Designing a minibinder against a ParB/Sulfiredoxin domain-containing protein

The target, a protein from Pseudomonadota, has this sequence: MSKYAPVNIETDVDGLGSFREENQVWKVTSLIYHVKDQELEVFELPLCGINLATTVWESGDLKIKDFAKHWKRANDADLSYPVILDDDGFIMDGWHRVAKALFLGLSTIKAVRFDKTPACDYIKSD

The starting design has 64 residues: GKALSEEELEAYFRKALDLAKNATLEEGMAYLRSRRSEMSELFYEMIFMYFLLNYIFGRNFFRN

This is the structural model for those sequences.
């Protein structure tokens, strides 16, 4: 883990934590570092173009505690910070900003996109 | 008019969840926007966000 994590990420502000795909884990603090390191340009992403590739509904309803947590994060989200996309255009960080932008009726959201998705920070066993 | 009952509010939460599971994002948002005048601003925001957050975090997404 980078010893230069920019913020106390235990607060879960604006989706801080980790992005997971299968057993691969990226910490959001590492994603932010890689965005800065690669000097990625911010662009306006049409919200209708965000990849929400539909799957079978497999999770249960958000429990009230989880809903309250997510609702607070969306309300506190700062839309001046770009969402972070992997090289295929999938959102790795910024879903609460997306929720806020959709609620507000915006048509675009600030984004950065990796030219090549950085290596994950670690592999979760199982 | 009469304040929303607990039962009416619960019905809106159930509808929002149904939309999150079964409607497209645009269909769900359009429905909820059409109902804005039927509830307080606070309840409208709560129901709308309940729909959005279940749509986003209640689904598994595959990459394409």
């Amino acid at each position: 883990m980078s010893k230069y994590a920019p913020v106390n990420i235990e607060t879960d502000v604006d989706g801080l934590g980790s992005f997971r795909e299968e057993n691969q884990v990226w910490k959001v603090t590492s994603l932010i570092y890689h965005v800065k390191d690669q000097e990625l340009e911010v662009f306006e992403l049409p919200l209708c173009g965000i990849n929400l590739a539909t799957t079978v509904w497999e999770s249960g309803d958000l429990k009230i505690k989880d809903f309250a947590k997510h609702w607070k994060r969306a309300n506190d989200a700062d839309l001046s910070y770009p969402v972070i996309l992997d090289d295929d255009g999938f959102i790795m960080d910024g879903w609460h900003r997306v929720a806020k932008a959709l609620f507000l009726g915006l048509s675009t959201i600030k984004a950065v996109r990796f030219d090549k998705t950085p290596a994950c920070d670690y592999i979760k066993s199982d | 008019g009469k304040a929303l009952s607990e039962e009416e509010l619960e019905a809106y939460f159930r509808k929002a969840l149904d939309l999150a599971k079964n409607a497209t994002l645009e269909e769900g948002m359009a429905y909820l926007r059409s109902r804005r005048s039927e509830m307080s601003e606070l309840f409208y925001e709560m129901i709308f966000m309940y729909f959005l957050l279940n749509y986003i975090f209640g689904r598994n997404f595959f990459r394409n």

The binder's third helix forms most of the interface, laying M49, L52, L53 and I56 on a largely nonpolar target surface that includes F67, W71, W95, A99 and F103. Its first helix meets target W57 and D61, and its second touches target L102. Every structure here, and every rise, fall or tie, is a computed estimate rather than a measurement.

1. Problem: Binder R59 rests on target W57. What does R to K at position 59 do?

Solution: Computed binding goes down, and the starting design remains the current lead. Lysine still touches W57, but arginine's flat guanidinium group may suit the ring better.

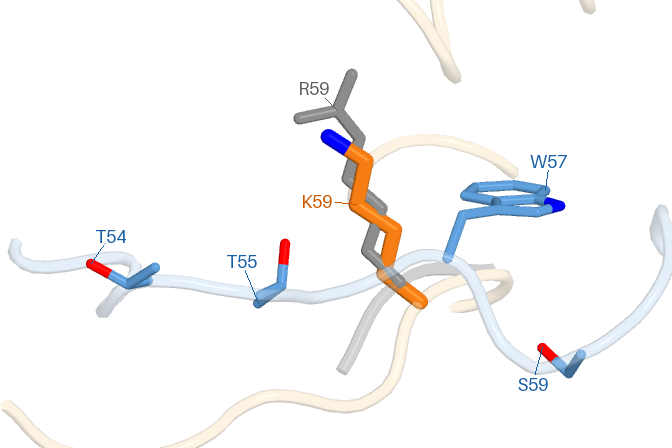
R to K at position 59, with the old side chain gray, the new one orange, and target residues including T55 and W57 blue. Each close-up shows one of several predicted models, with close polar atoms joined by dashes; the text counts only contacts that most of the models share.

2. Problem: Binder N54 touches target L62 and hydrogen bonds to its backbone. How does N to S at position 54 fare?

Solution: Computed binding goes up, giving a new current lead. Serine only grazes target W57 and L62, but binder Y50 now reaches L62, and binder F57 and F61 also gain contacts. The smaller residue may let its neighbors settle closer.

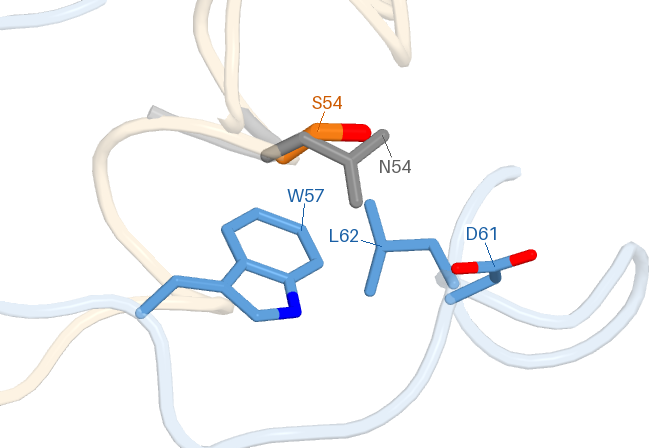
N to S at position 54, with target W57, D61 and L62.

3. Problem: Binder N60 touches target P6, hydrogen bonds to E58 and pairs backbones with V56. What follows from N to Y at position 60?

Solution: The mutation is kept, as computed binding goes up. Tyrosine retains the backbone bond and lies against target E58 without hydrogen bonding to it. Its broad ring may cover this loop better.

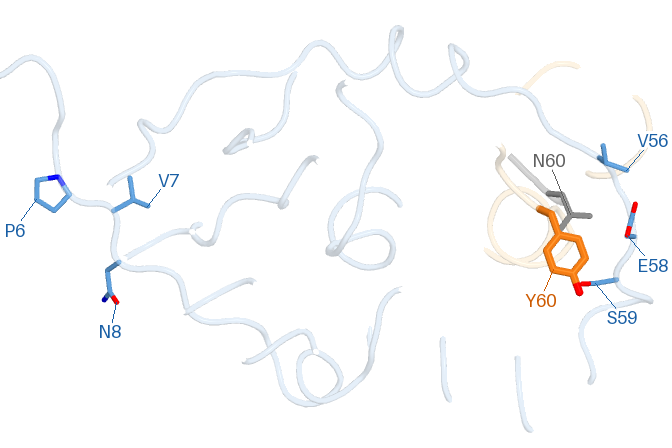
N to Y at position 60, with target P6, V56 and E58.

4. Problem: Binder K21 leans on target W57 and forms a salt bridge with D61. What about K to R at position 21?

Solution: Down goes computed binding. Arginine keeps the bridge and bonds to the backbone of target S59, but both it and binder L17 leave W57. Covering that ring seems worth more than the added bond.

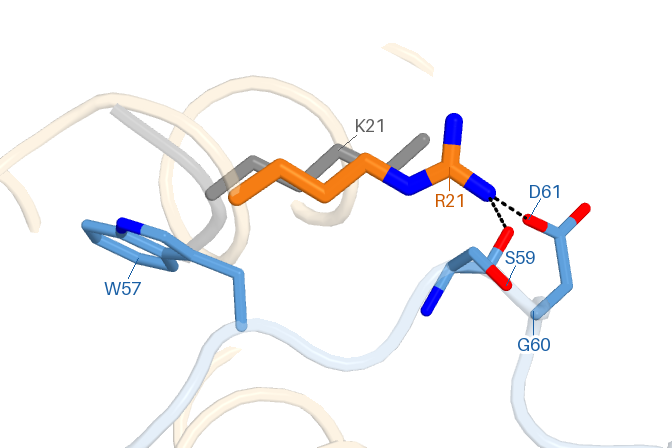
K to R at position 21, with target W57, S59 and D61.

5. Problem: Binder F13 grazes target F67, while binder F57 sits against H70, W95 and H96. What comes of F to L at position 13 with F to H at position 57?

Solution: Computed binding goes up, and both mutations join the current lead. L13 has no lasting target contact, while H57 meets target S59 and L62, its backbone bonding to S59. The binder shifts, bringing its Y60 onto target T55 and W95. This reseating may explain the gain, but neither mutation can be credited alone.

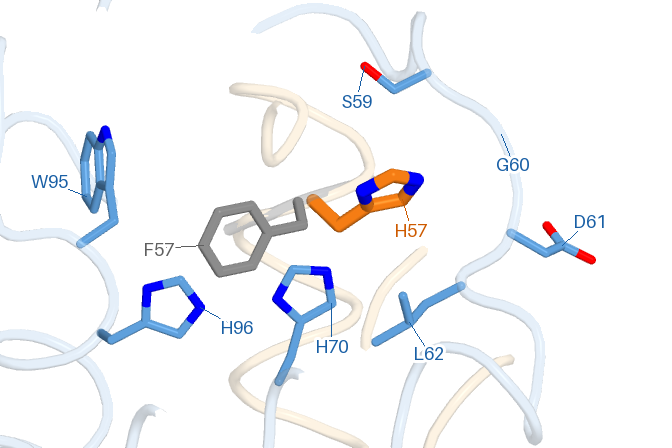
F to H at position 57, with target S59, L62, H70, W95 and H96.

6. Problem: Binder I56 nestles against target W95 and A99. How does I to W at position 56 turn out?

Solution: Computed binding goes down sharply, and no reliable bound arrangement emerges. Tryptophan is probably too bulky for this space.

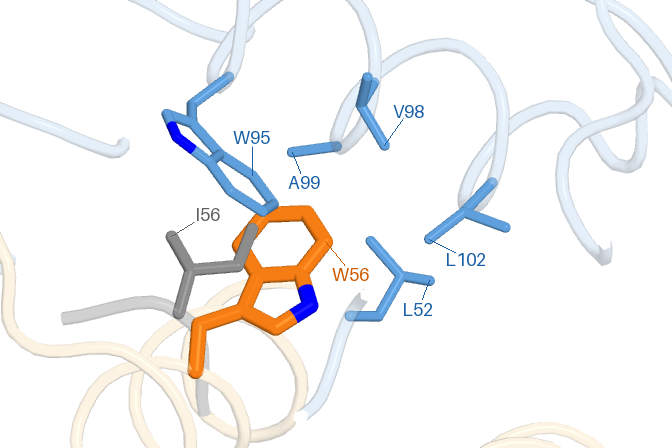
I to W at position 56, with target W95, V98 and A99.

7. Problem: Binder L17 lies against target W57 and D61. What happens with L to S at position 17?

Solution: Here computed binding goes down. Serine hydrogen bonds to D61 but gives up W57, and binder K21 loses its salt bridge. One polar contact apparently cannot replace leucine's fit.

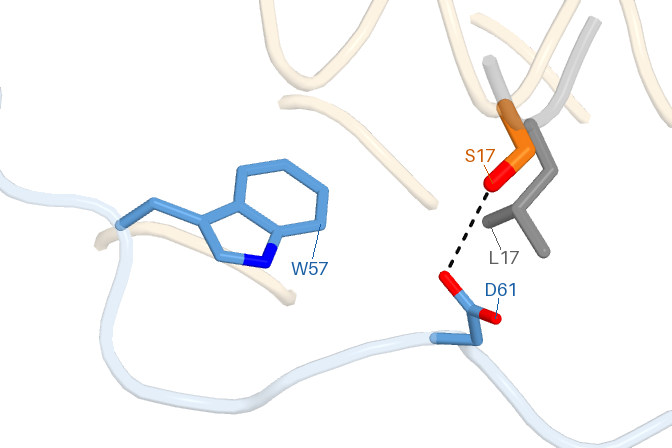
L to S at position 17, with target W57 and D61.

8. Problem: Binder I56 touches target W95 and A99, and binder R63 sits by the similarly charged target R20. What is the effect of I to V at position 56 with R to A at position 63?

Solution: The pair sends computed binding far down. Valine keeps W95 but loses A99, and alanine touches target S18 instead of R20. An underfilled space at position 56 could be responsible, though the two effects are not separated.

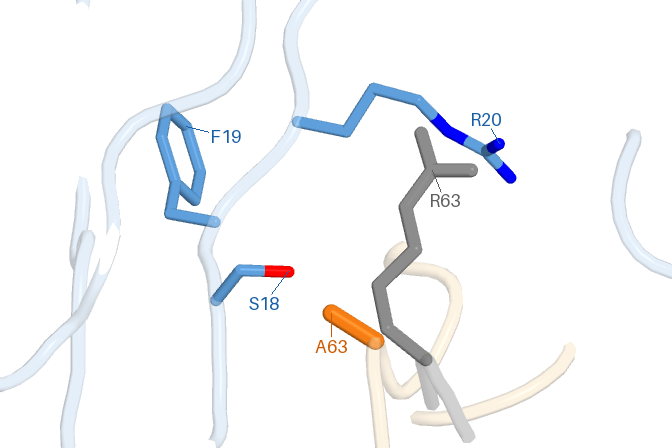
R to A at position 63, with target S18 and R20.

9. Problem: Binder L17 contacts target W57 and D61, and binder R59 contacts T55 and W57. How does L to F at position 17 fare alongside R to H at position 59?

Solution: Computed binding goes down a long way. Both new rings touch W57, yet binder K21 loses its salt bridge and binder Y50 leaves target L62. Either ring might be displacing its neighbors.

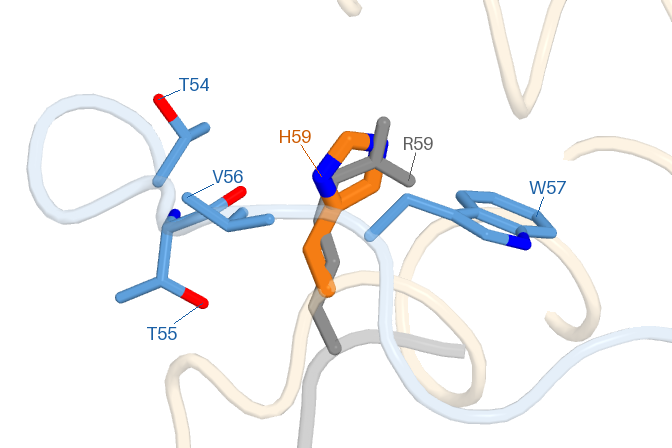
R to H at position 59, with target T55 and W57.

10. Problem: Binder Y55 rests on target L52. What does Y to S at position 55 bring?

Solution: Computed binding goes down steeply. Serine hardly reaches target L52 or W57, the binder shifts, and its Y60, F61 and F62 each lose a contact. The tyrosine ring likely braces this end of the helix.

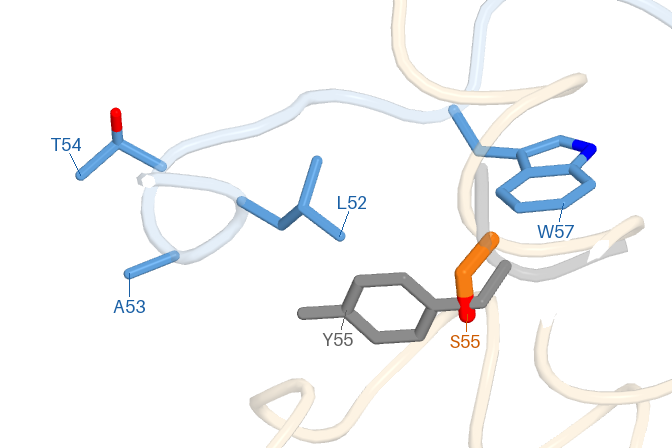
Y to S at position 55, with target L52 and W57.

11. Problem: Binder E45 hydrogen bonds to target W71 and N75 and touches F103, while binder S54 grazes W57 and L62. What about E to K at position 45 with S to A at position 54?

Solution: Together they take computed binding down. Alanine sits much as serine did, while lysine keeps N75 and F103 but loses W71. That loss is a plausible cause, though this trial cannot assign it.

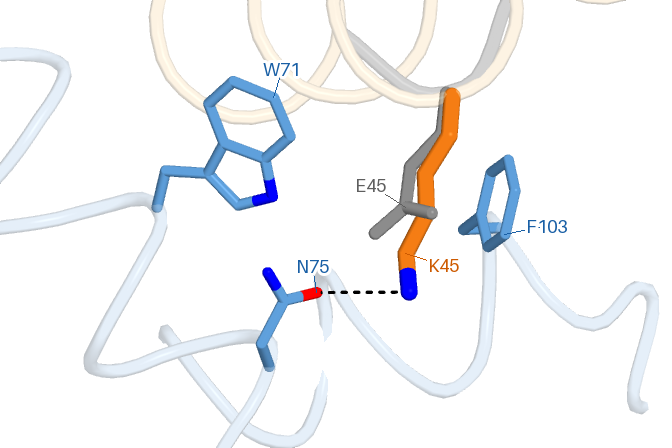
E to K at position 45, with target W71, N75 and F103.

12. Problem: Binder L52 fits against target A99, L102 and F103. What follows from L to W at position 52?

Solution: Computed binding goes far down, with no trustworthy placement of the binder. The large ring probably crowds a patch that leucine already fills.

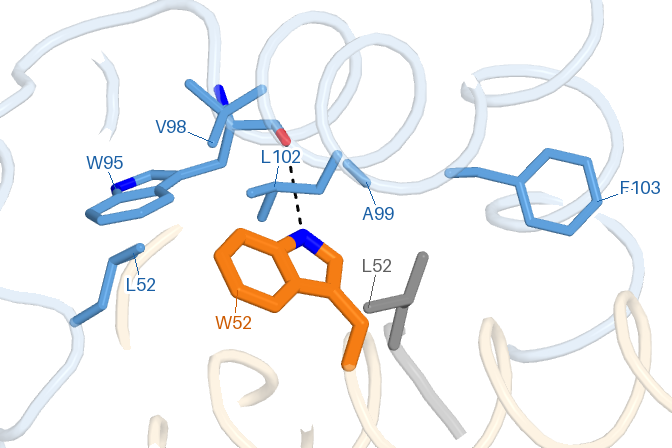
L to W at position 52, with target A99, L102 and F103.

13. Problem: Binder R63 touches target R20, placing two positive charges close together. How does R to Y at position 63 fare?

Solution: Computed binding holds about level, so the current lead stands. Tyrosine also rests on R20. The charge clash may cost little, or its relief may be offset as binder Y60 and F62 each lose a contact.

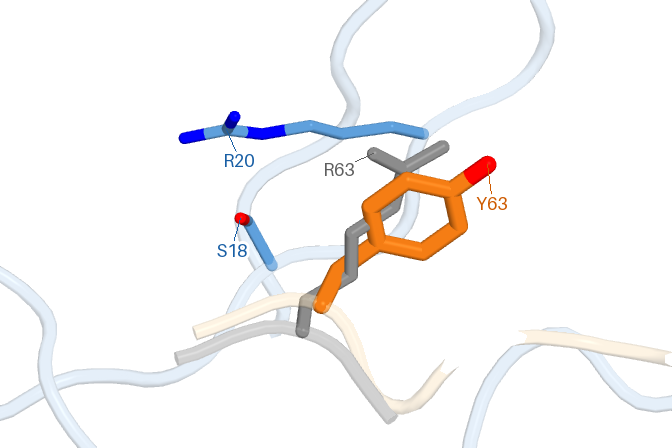
R to Y at position 63, with target S18 and R20.

14. Problem: Binder Y50 touches target L62, I64 and F67 and hydrogen bonds to the L62 backbone. What does Y to F at position 50 do?

Solution: Without the hydroxyl, computed binding goes down. Phenylalanine keeps only F67, suggesting that the hydrogen bond holds the ring against the other two.

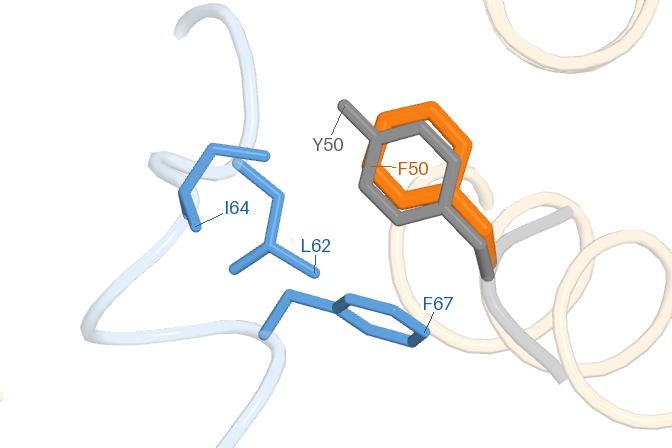
Y to F at position 50, with target L62, I64 and F67.

15. Problem: Binder A20 sits against target W57. What comes of A to R at position 20?

Solution: Computed binding goes down heavily, and the complex cannot be modelled with confidence. There is probably no room for a long, charged side chain here.

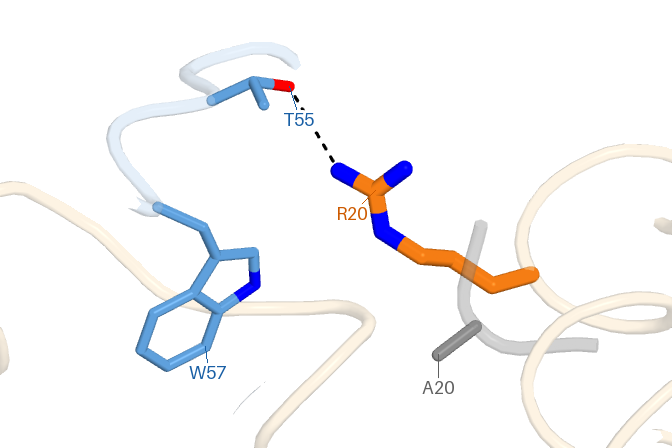
A to R at position 20, with target T55 and W57.

16. Problem: Binder G58 makes backbone hydrogen bonds with target E58 and S59. What happens with G to N at position 58?

Solution: No dependable binding position is found, and computed binding goes far down. A side chain may obstruct the close approach of the two backbones.

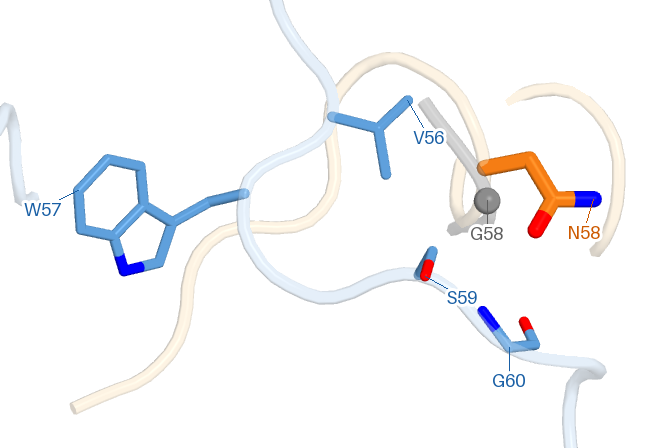
G to N at position 58, with target W57 and S59.

17. Problem: Binder E45 bonds to target W71 and N75 and touches F103. What does E to K at position 45 do alone?

Solution: Computed binding goes down, so this mutation lowers it even without the change at position 54. Lysine again loses W71, probably because it cannot accept a hydrogen bond from the ring NH as glutamate can.

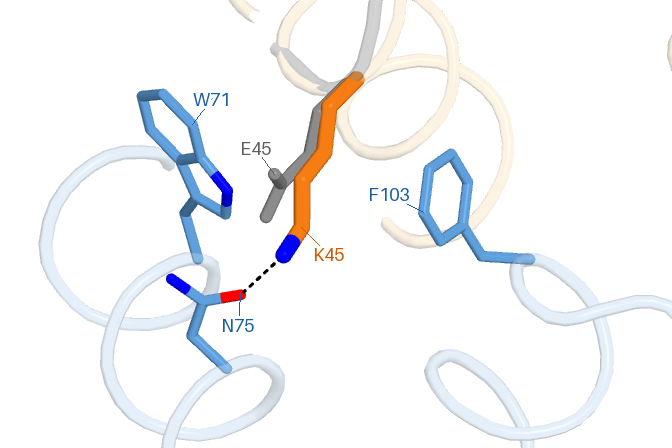
E to K at position 45 alone, with target W71, N75 and F103.

The best design carries the mutations of trials 2, 3 and 5, giving L13, S54, H57 and Y60. Its interface is confidently modelled, and its computed binding is far above the start.

Its sequence is: GKALSEEELEAYLRKALDLAKNATLEEGMAYLRSRRSEMSELFYEMIFMYFLLSYIHGRYFFRN

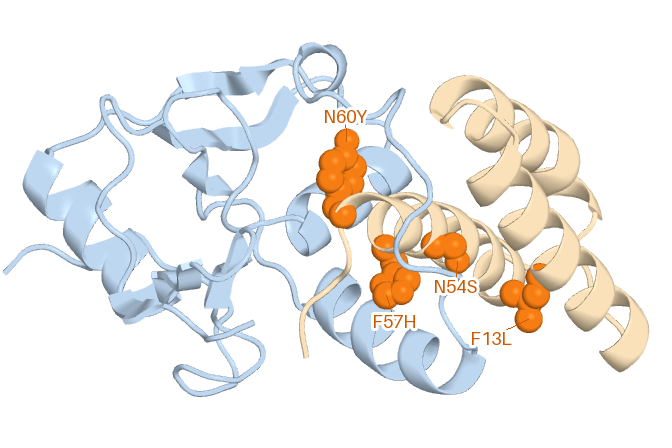
The final complex, with the target pale blue, the binder pale orange, and side chains that differ from the start as orange spheres.

Against this target, the predictions favor a closely fitted nonpolar helix face, with binder L52 and I56 on target A99 and its neighbors, and binder Y55 on target L52. Around target W57, they favor binder L17, a small A20, K21 (which also pairs with target D61) and R59. Binder E45 and Y50 supply hydrogen bonds to target W71 and the L62 backbone.

Along the target's loop, the predictions prefer a small serine at binder position 54, glycine at 58 and tyrosine at 60, with H57 supported only together with L13. Position 63 accepts arginine or tyrosine. They argue against bulk at binder positions 20, 52, 56 and 58, a positive charge at 45, and trading the packing at 17, 21 or 55 for a more polar option.